Designing a minibinder against Cutinase 4

A methionine, flanked by a valine and a leucine on a helix, marks the hydrophobic patch where a 92-residue minibinder is modelled to meet Cutinase 4 from Emericella nidulans. All structures and binding effects here come from computation, not experiment.

Target sequence: TGVAYSARQVTPTAPLPRLRGSSTSNDVTDNSGCKELTFIFARGTTEIGNMGTVVGPKVGEALKSLTGNKAAIQGVDYPADAAGNAALGGSGGPKMASLVETALKQCPDTKIVLGGYSQGAMVVHNAASKLSSGQVVGAVTFGDPFKSQKPDNIDQFKTFCASGDPVCLNGANVMAHLSYGNDAQTAAQFLVSAAGL

Starting binder: EETLEEVLRRIVRLEEFDDEDVAELAEVMREVMADPELREELRRAAERLGEPRARLMAEFLREMPKMGYTPEEAASLFRTLFHVYDQYIGRQ

This is the structural model for those sequences.
Amino acid sequence: TGVAYSARQVTPTAPLPRLRGSSTSNDVTDNSGCKELTFIFARGTTEIGNMGTVVGPKVGEALKSLTGNKAAIQGVDYPADAAGNAALGGSGGPKMASLVETALKQCPDTKIVLGGYSQGAMVVHNAASKLSSGQVVGAVTFGDPFKSQKPDNIDQFKTFCASGDPVCLNGANVMAHLSYGNDAQTAAQFLVSAAGL
Amino acid sequence: EETLEEVLRRIVRLEEFDDEDVAELAEVMREVMADPELREELRRAAERLGEPRARLMAEFLREMPKMGYTPEEAASLFRTLFHVYDQYIGRQ
């Protein structure tokens, strides 16, 4: 840059502590111990880790807070690349369904809920078609190309589509697609309620 | 070494953002997110370039400090933003 700046001004909105969570969470694959709630999340295209940045970690942290640290958090390890969008969730759906099975084998009494953002939302829909009724008690999606479809075998479903988001609407405001962190608390409350907790 | 305008010009021409690109962008974002005058300079540079992707980056960096993201998180989010722009907007 051509500008050196050394003056320090009062920052108008100093970052308050926020529910960030980790971009990688492996409570199921690490078999870290049974919790009352298990959240399995599929991140969006190009996002880091297996939880991403936009919304996954924040939902995970909200779930831990709402349950008194009784939520296990797992990201889906799938490529989440641009080519995978053409598979309509198929690049991650089998892995998500396999994680549901693994979690239930480890912890038969855990309540399983799913989440997915952008391409990961399509992963949730794909995984759902591979589940038996009752294996997953609730799901949320964010910026979901299939928002008008209820996932198979999952009775409680809530979808978040921000005004202007071109992925789930015909909007032209790509910044809306990055706004779903604002919905993390509401999504977590829905999922806890779906689990009867 | 590079001015903000030179950085912006290079970034908006990337077809892919690999992890090295994201790491480099995070260093730029550390300075720009912390400094409102740099964000305004970037906005002006984006207007001079006239590129839609440049304006998108300037808008992104103006909004991200309000949301409490680190520069590393913001750089990763920007890669996601470019993907969505290219897939849904830039082909219109």
């Amino acid at each position: 840059t051509g500008v050196a700046y050394s003056a320090r001004q009062v920052t108008p909105t100093a970052p308050l502590p926020r529910l960030r969570g980790s971009s990688t969470s492996n409570d199921v694959t690490d078999n870290s111990g049974c919790k009352e709630l298990t959240f399995i999340f599929a991140r969006g295209t190009t996002e880091i880790g297996n939880m991403g940045t936009v919304v996954g970690p924040k939902v995970g942290e909200a779930l831990k807070s709402l349950t008194g640290n009784k939520a296990a958090i797992q990201g889906v390890d799938y490529p989440a690349d641009a080519a995978g969008n053409a598979a309509l969730g198929g690049s991650g759906g089998p892995k998500m369904a396999s994680l549901v099975e693994t979690a239930l084998k480890q912890c038969p009494d855990t309540k399983i809920v799913l989440g997915g953002y952008s391409q990961g939302a399509m992963v949730v829909h794909n995984a759902a078609s591979k589940l038996s009724s009752g294996q997953v008690v609730g799901a949320v999606t964010f910026g979901d190309p299939f928002k008008s479809q209820k996932p198979d075998n999952i009775d409680q479903f809530k979808t978040f589509c921000a005004s202007g988001d071109p992925v789930c609407l015909n909007g032209a405001n790509v910044m809306a697609h990055l706004s779903y962190g604002n919905d993390a608390q509401t999504a977590a409350q829905f999922l806890v309620s779906a689990a009867g907790l | 070494e590079e001015t903000l305008e030179e950085v912006l010009r290079r970034i908006v021409r990337l077809e892919e953002f690999d992890d090295e690109d994201v790491a480099e962008l995070a260093e730029v974002m550390r300075e720009v997110m912390a400094d409102p005058e740099l964000r305004e300079e970037l906005r002006r540079a984006a207007e001079r370039l006239g590129e839609p992707r440049a304006r998108l980056m300037a808008e992104f960096l103006r909004e991200m400090p309000k949301m409490g993201y680190t520069p590393e998180e913001a750089a990763s989010l920007f890669r996601t933003l470019f993907h969505v722009y290219d897939q849904y907007i830039g082909r219109q």

The starting binder lays helices 4 and 5 against that patch, formed by target Val174, Met175 and Leu178. Helix 5 also reaches the target loops around Thr46, Thr53 and Pro166. Each trial mutates the best design so far, and its mutations are carried forward only where stated.

1. Gly68Asp with Tyr85Ile leaves predicted binding about the same. The binder's loop residue 68 trades a backbone hydrogen bond to target Arg18 for hydrogen bonds with Leu19 and packing against both. Binder position 85 still touches target Val174, and the shifted pose gains some contacts while losing others.

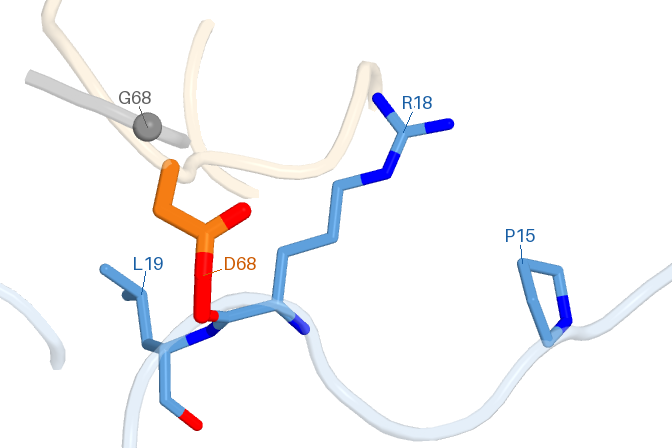
Gly68Asp near target Pro15, Arg18 and Leu19, with the old side chain gray, the new one orange and target residues blue. Throughout, dashed lines are the polar contacts of just the one model drawn; only those that persist from model to model count as bonds in the text.

2. Leu81Trp makes a far poorer predicted binder. The leucine, in helix 5, nestles against target Val174, Met175 and Leu178, whereas the mutant cannot be placed reliably. The bulky indole probably does not fit that space.

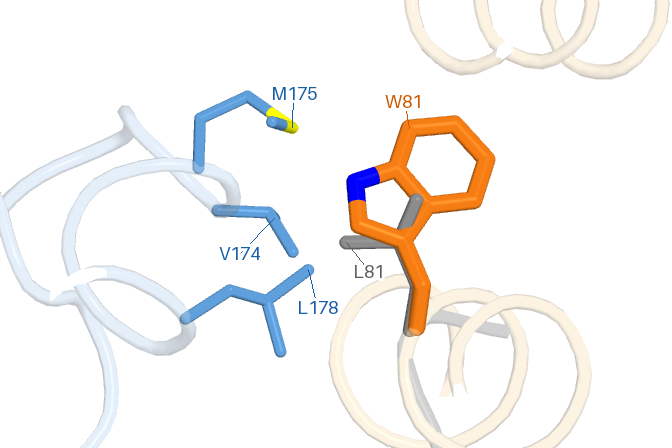
Leu81Trp beside target Val174, Met175 and Leu178.

3. His83Phe is computed to be roughly neutral. This helix 5 histidine touches target Thr45, Thr46 and Ala82 and hydrogen-bonds to Asn85. Phenylalanine keeps the Thr45 and Ala82 contacts in a shifted pose, suggesting that the hydrogen bond is dispensable or compensated elsewhere.

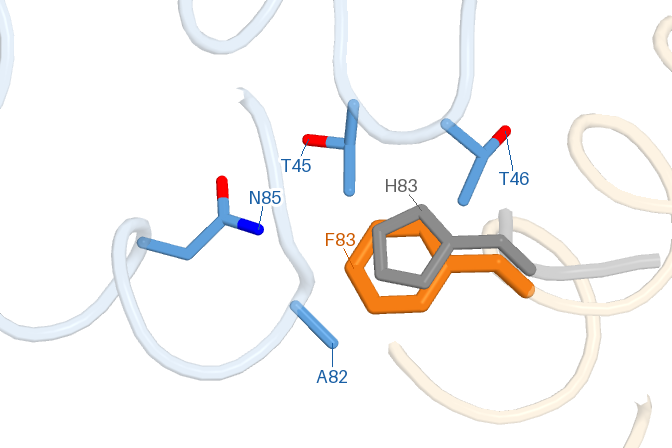
His83Phe with target Thr45, Thr46, Ala82 and Asn85.

4. His83Thr is about as likely to bind, by the model. The smaller threonine meets target Thr45 and Thr46 but no longer Ala82 or Asn85, so a ring seems unnecessary here.

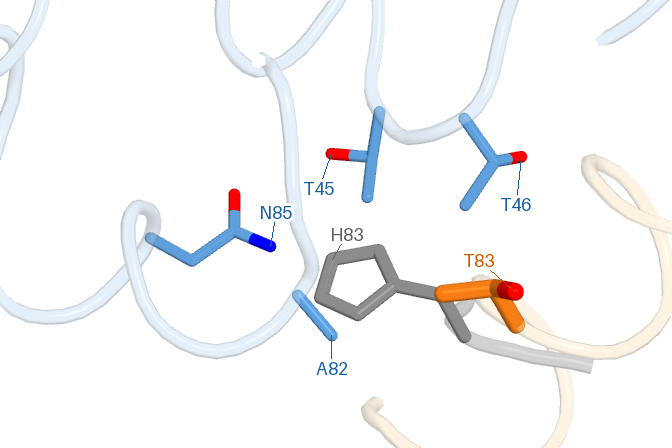
His83Thr with target Thr45, Thr46, Ala82 and Asn85.

5. Asp35Ala, Gly68Gln, Tyr69Glu and Ser76Met together give a comparable predicted binder. In helix 5, serine only grazes target Ile48 and Thr53, while methionine lies against both and Leu19. Among the binder's loop residues, 68 moves its backbone hydrogen bond to target Arg20, 69 stays peripheral and 35 makes no lasting contact. Binder Glu73 and Leu77 lose their packing on target Thr53, perhaps offsetting the gains.

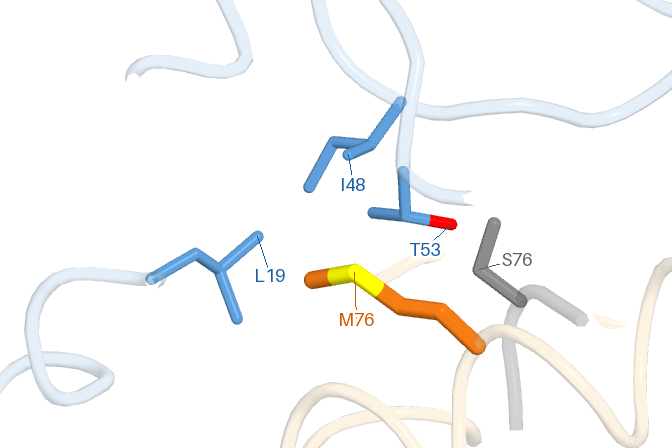
Ser76Met among target Leu19, Ile48 and Thr53.

6. Glu31Arg, Gly68Asp, Tyr69Leu and His83Phe give a better predicted binder, and all are carried forward. Binder Asp68 now forms a salt bridge and a backbone hydrogen bond with target Arg20, which binder Leu69 brushes. Phe83 retains the histidine's packing, and Arg31, in helix 2, has no steady partner. Charge pairing is a plausible contributor, but the pose shifts and no mutation can be credited alone.

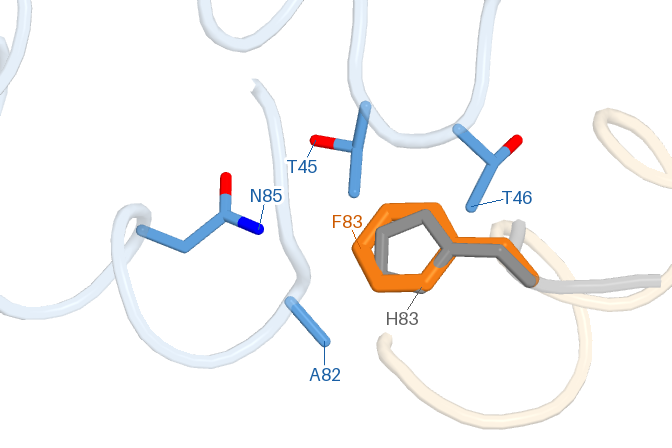
His83Phe beside target Thr45, Thr46, Ala82 and Asn85.

7. Glu63Met is computed to be unfavorable. Both side chains reach from helix 4 to target Met175, so the contacts do not explain the loss. A hydrophobic neighbor does not guarantee that a more hydrophobic residue will help.

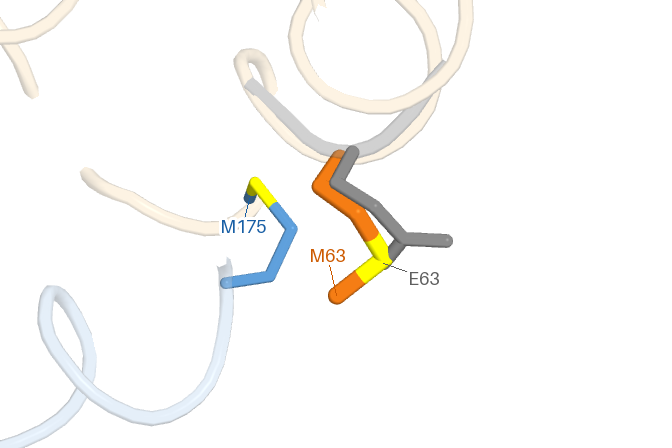
Glu63Met next to target Met175.

8. Leu4Tyr with Glu51Pro makes little difference to predicted binding. In helix 1, tyrosine picks up contacts with target Val3 and Tyr5 that leucine lacks, while binder loop position 51 stays out of the interface. The target's N-terminal stretch may be too mobile to offer much grip.

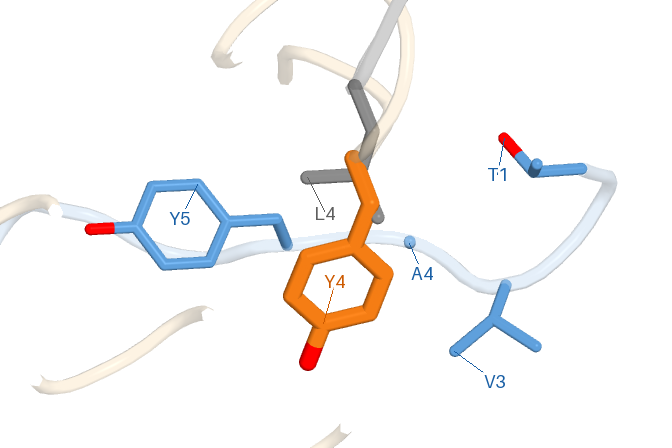
Leu4Tyr near target Thr1, Val3, Ala4 and Tyr5.

9. Phe83Glu is about neutral in the model. Glutamate keeps the contact with target Thr46 but gives up Thr45 and Ala82. The salt bridge from binder Asp68 to target Arg20 also disappears, which cautions against treating it as essential.

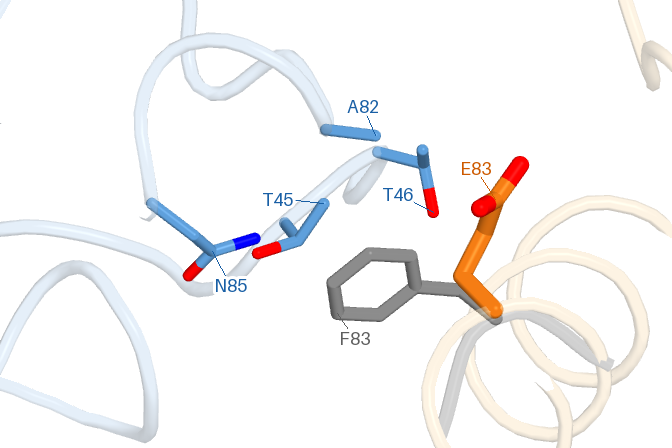
Phe83Glu with target Thr45, Thr46, Ala82 and Asn85.

10. Leu69His, Thr80Asn, Leu81Val and Val84Ser make the design far less likely to bind, by the model, and no dependable complex emerges. Beforehand, binder Leu69 and Thr80 touch the target only lightly, but Leu81 covers the methionine patch and Val84 meets target Val167, Val174 and His177. Shortening one hydrophobic side chain and making the other polar probably undermines the interface's center, though the individual effects cannot be separated.

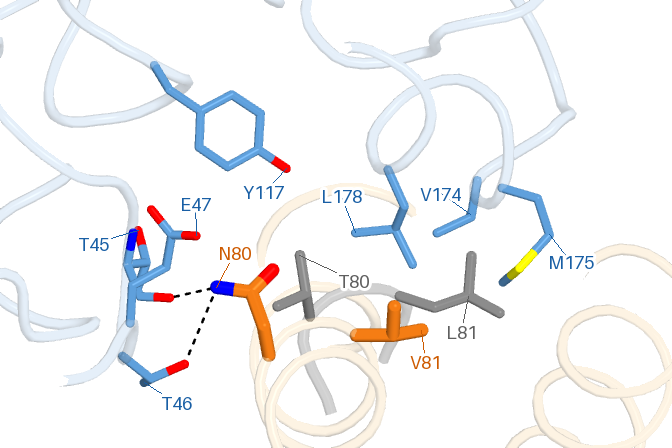
Thr80Asn and Leu81Val amid target residues including Thr46, Tyr117, Val174, Met175 and Leu178.

11. Glu59Val with Asp68Leu yields a poorer predicted binder. Leucine keeps the backbone hydrogen bond to target Arg20 but cannot pair with its charge. In helix 4, position 59 still touches target Met175, while binder Glu63 loses that contact. Either mutation, or both, could be responsible.

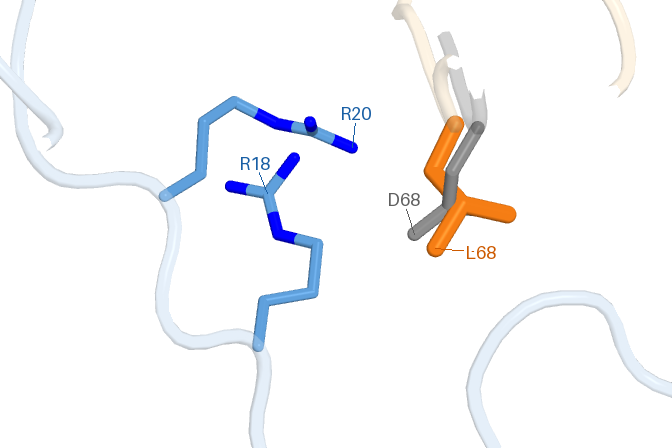
Asp68Leu near target Arg18 and Arg20.

12. Phe83Ser leaves computed binding essentially unchanged. Serine gives up the ring's packing and only skims target Thr45 and Thr46, while binder Gln87 gains a hydrogen bond to target Asn85. Position 83 appears to accept very different chemistries.

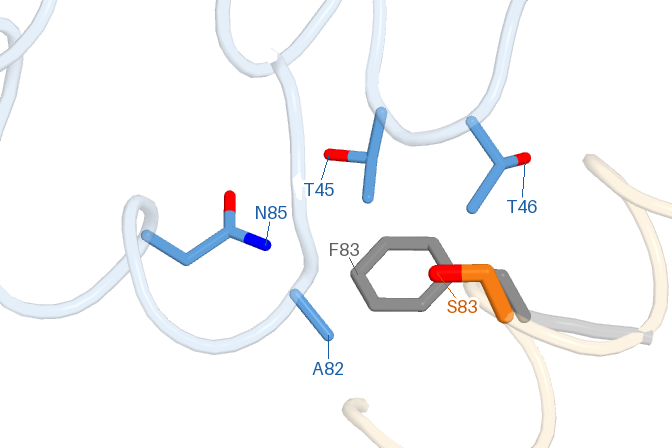
Phe83Ser with target Thr45, Thr46, Ala82 and Asn85.

13. Ser76Tyr, Thr80Val, Val84His and Tyr88Leu are computed to be strongly unfavorable, leaving the binder's placement uncertain. All lie along the contact face of helix 5. Larger residues at 76 and 84 may crowd the target, position 80 loses its hydroxyl, and position 88 loses the ring that rests on target Pro166 and Val167. Any of these might contribute.

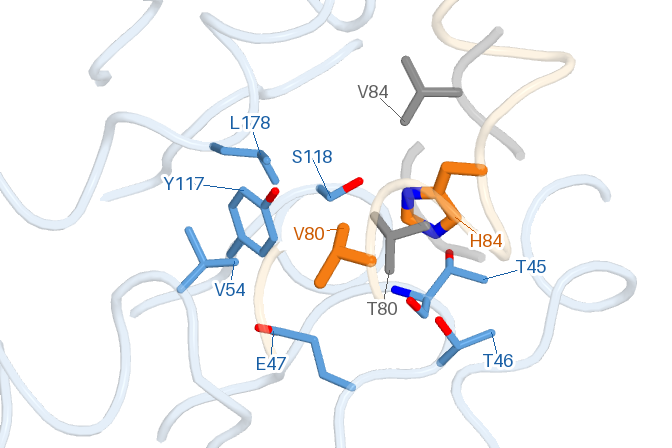
Thr80Val and Val84His amid target residues including Thr45, Thr46, Tyr117 and Leu178.

14. Glu72Ile gives a slightly better predicted binder and is carried forward. The glutamate, early in helix 5, has no steady contact, whereas isoleucine just reaches target Ile48 in a shifted pose. A little hydrophobic contact at the rim may account for the small gain.

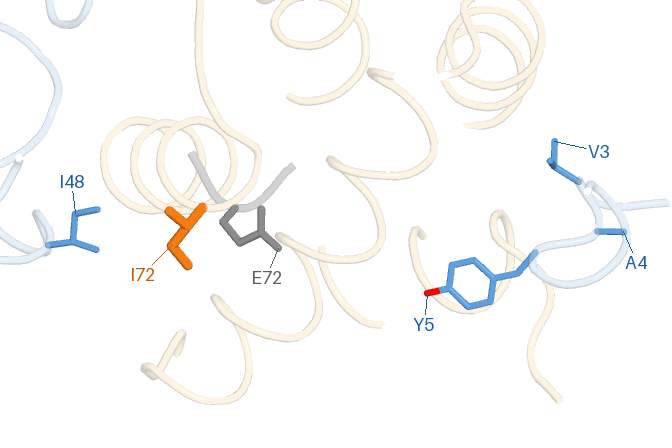
Glu72Ile with target Val3, Ala4, Tyr5 and Ile48.

15. Leu4Ile with Arg31Glu is about as likely to bind, by the model. In the best design so far, binder Leu4 shares a backbone hydrogen bond with target Val3, and both Leu4 and Arg31 touch target Tyr5. The replacements lose these contacts, again suggesting that the target's N-terminus matters little.

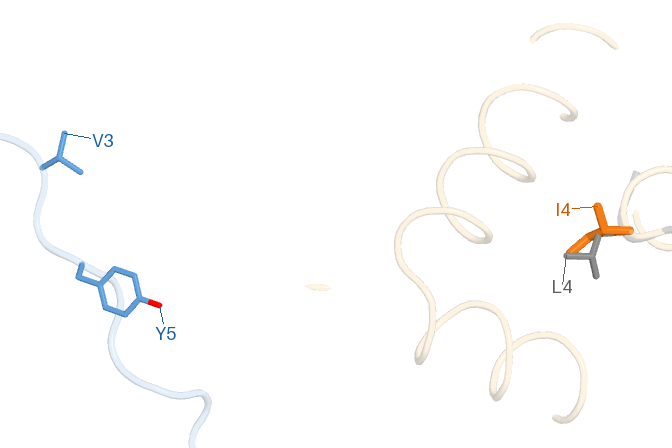
Leu4Ile near target Val3 and Tyr5.

16. Glu5Gln has no clear effect on predicted binding. Neither residue at this helix 1 position holds a target contact. The pose shifts, adding contacts near the target's N-terminus and separating binder Phe60 from target Leu178.

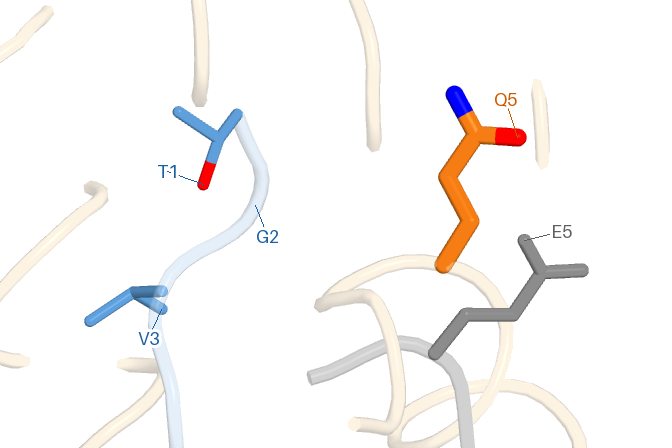
Glu5Gln near target Thr1, Gly2 and Val3.

17. Glu51Pro with Leu77Gln is computed to be favorable, and both are kept. In helix 5, leucine lies against target Thr53, Val54 and Leu178. As the pose shifts, glutamine preserves the packing on Val54 and Leu178 and hydrogen-bonds to Thr53, apparently suiting this partly polar surface. It is the likelier contributor, since binder Pro51 has no steady contact and was part of a neutral pair in trial 8, but neither is tested alone.

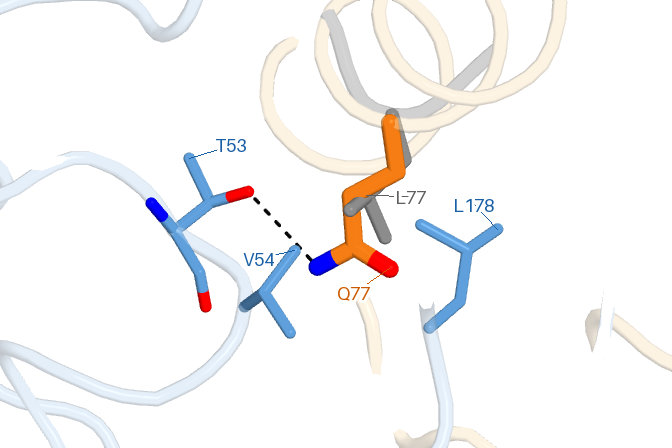
Leu77Gln among target Thr53, Val54 and Leu178.

The best design overall carries Glu31Arg, Glu51Pro, Gly68Asp, Tyr69Leu, Glu72Ile, Leu77Gln and His83Phe. It is a far better predicted binder than the start, with a confidently modelled interface.

Final binder: EETLEEVLRRIVRLEEFDDEDVAELAEVMRRVMADPELREELRRAAERLGPPRARLMAEFLREMPKMDLTPIEAASQFRTLFFVYDQYIGRQ

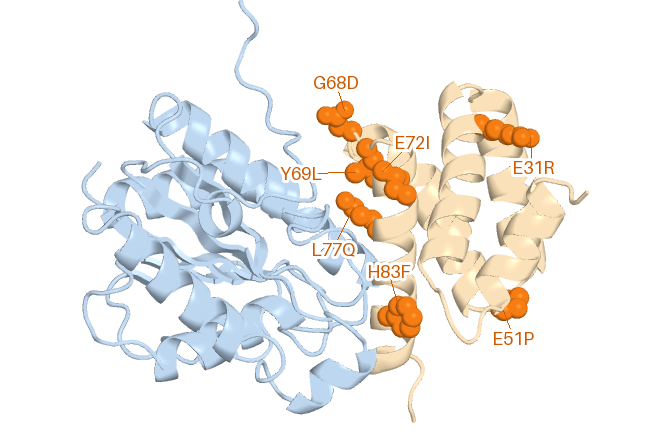
The final complex, with the target pale blue, the binder pale orange and side chains that differ from the start as orange spheres.

The predictions favor a binder with a closely fitted hydrophobic face on helix 5. Binder Leu81 sits on target Val174, Met175 and Leu178, binder Val84 meets target Val167, Val174 and His177, and binder Tyr88 and Ile89 cover target Pro166. From helix 4, Glu59, Phe60 and Glu63 flank target Met175, with glutamate preferred over methionine at 63.

Around that center, the favored designs pair binder Asp68 and Glu73 with target Arg20, offer target Thr53 a hydrogen bond from Gln77, and gain slightly from hydrophobic Ile72. The support for Asp68 and Gln77 comes only from combined mutations. Binder position 83 is permissive, and contacts with the target's N-terminus bring little predicted benefit. The model argues most strongly against tryptophan at binder position 81 and against combined changes in size or polarity around 80, 81 and 84.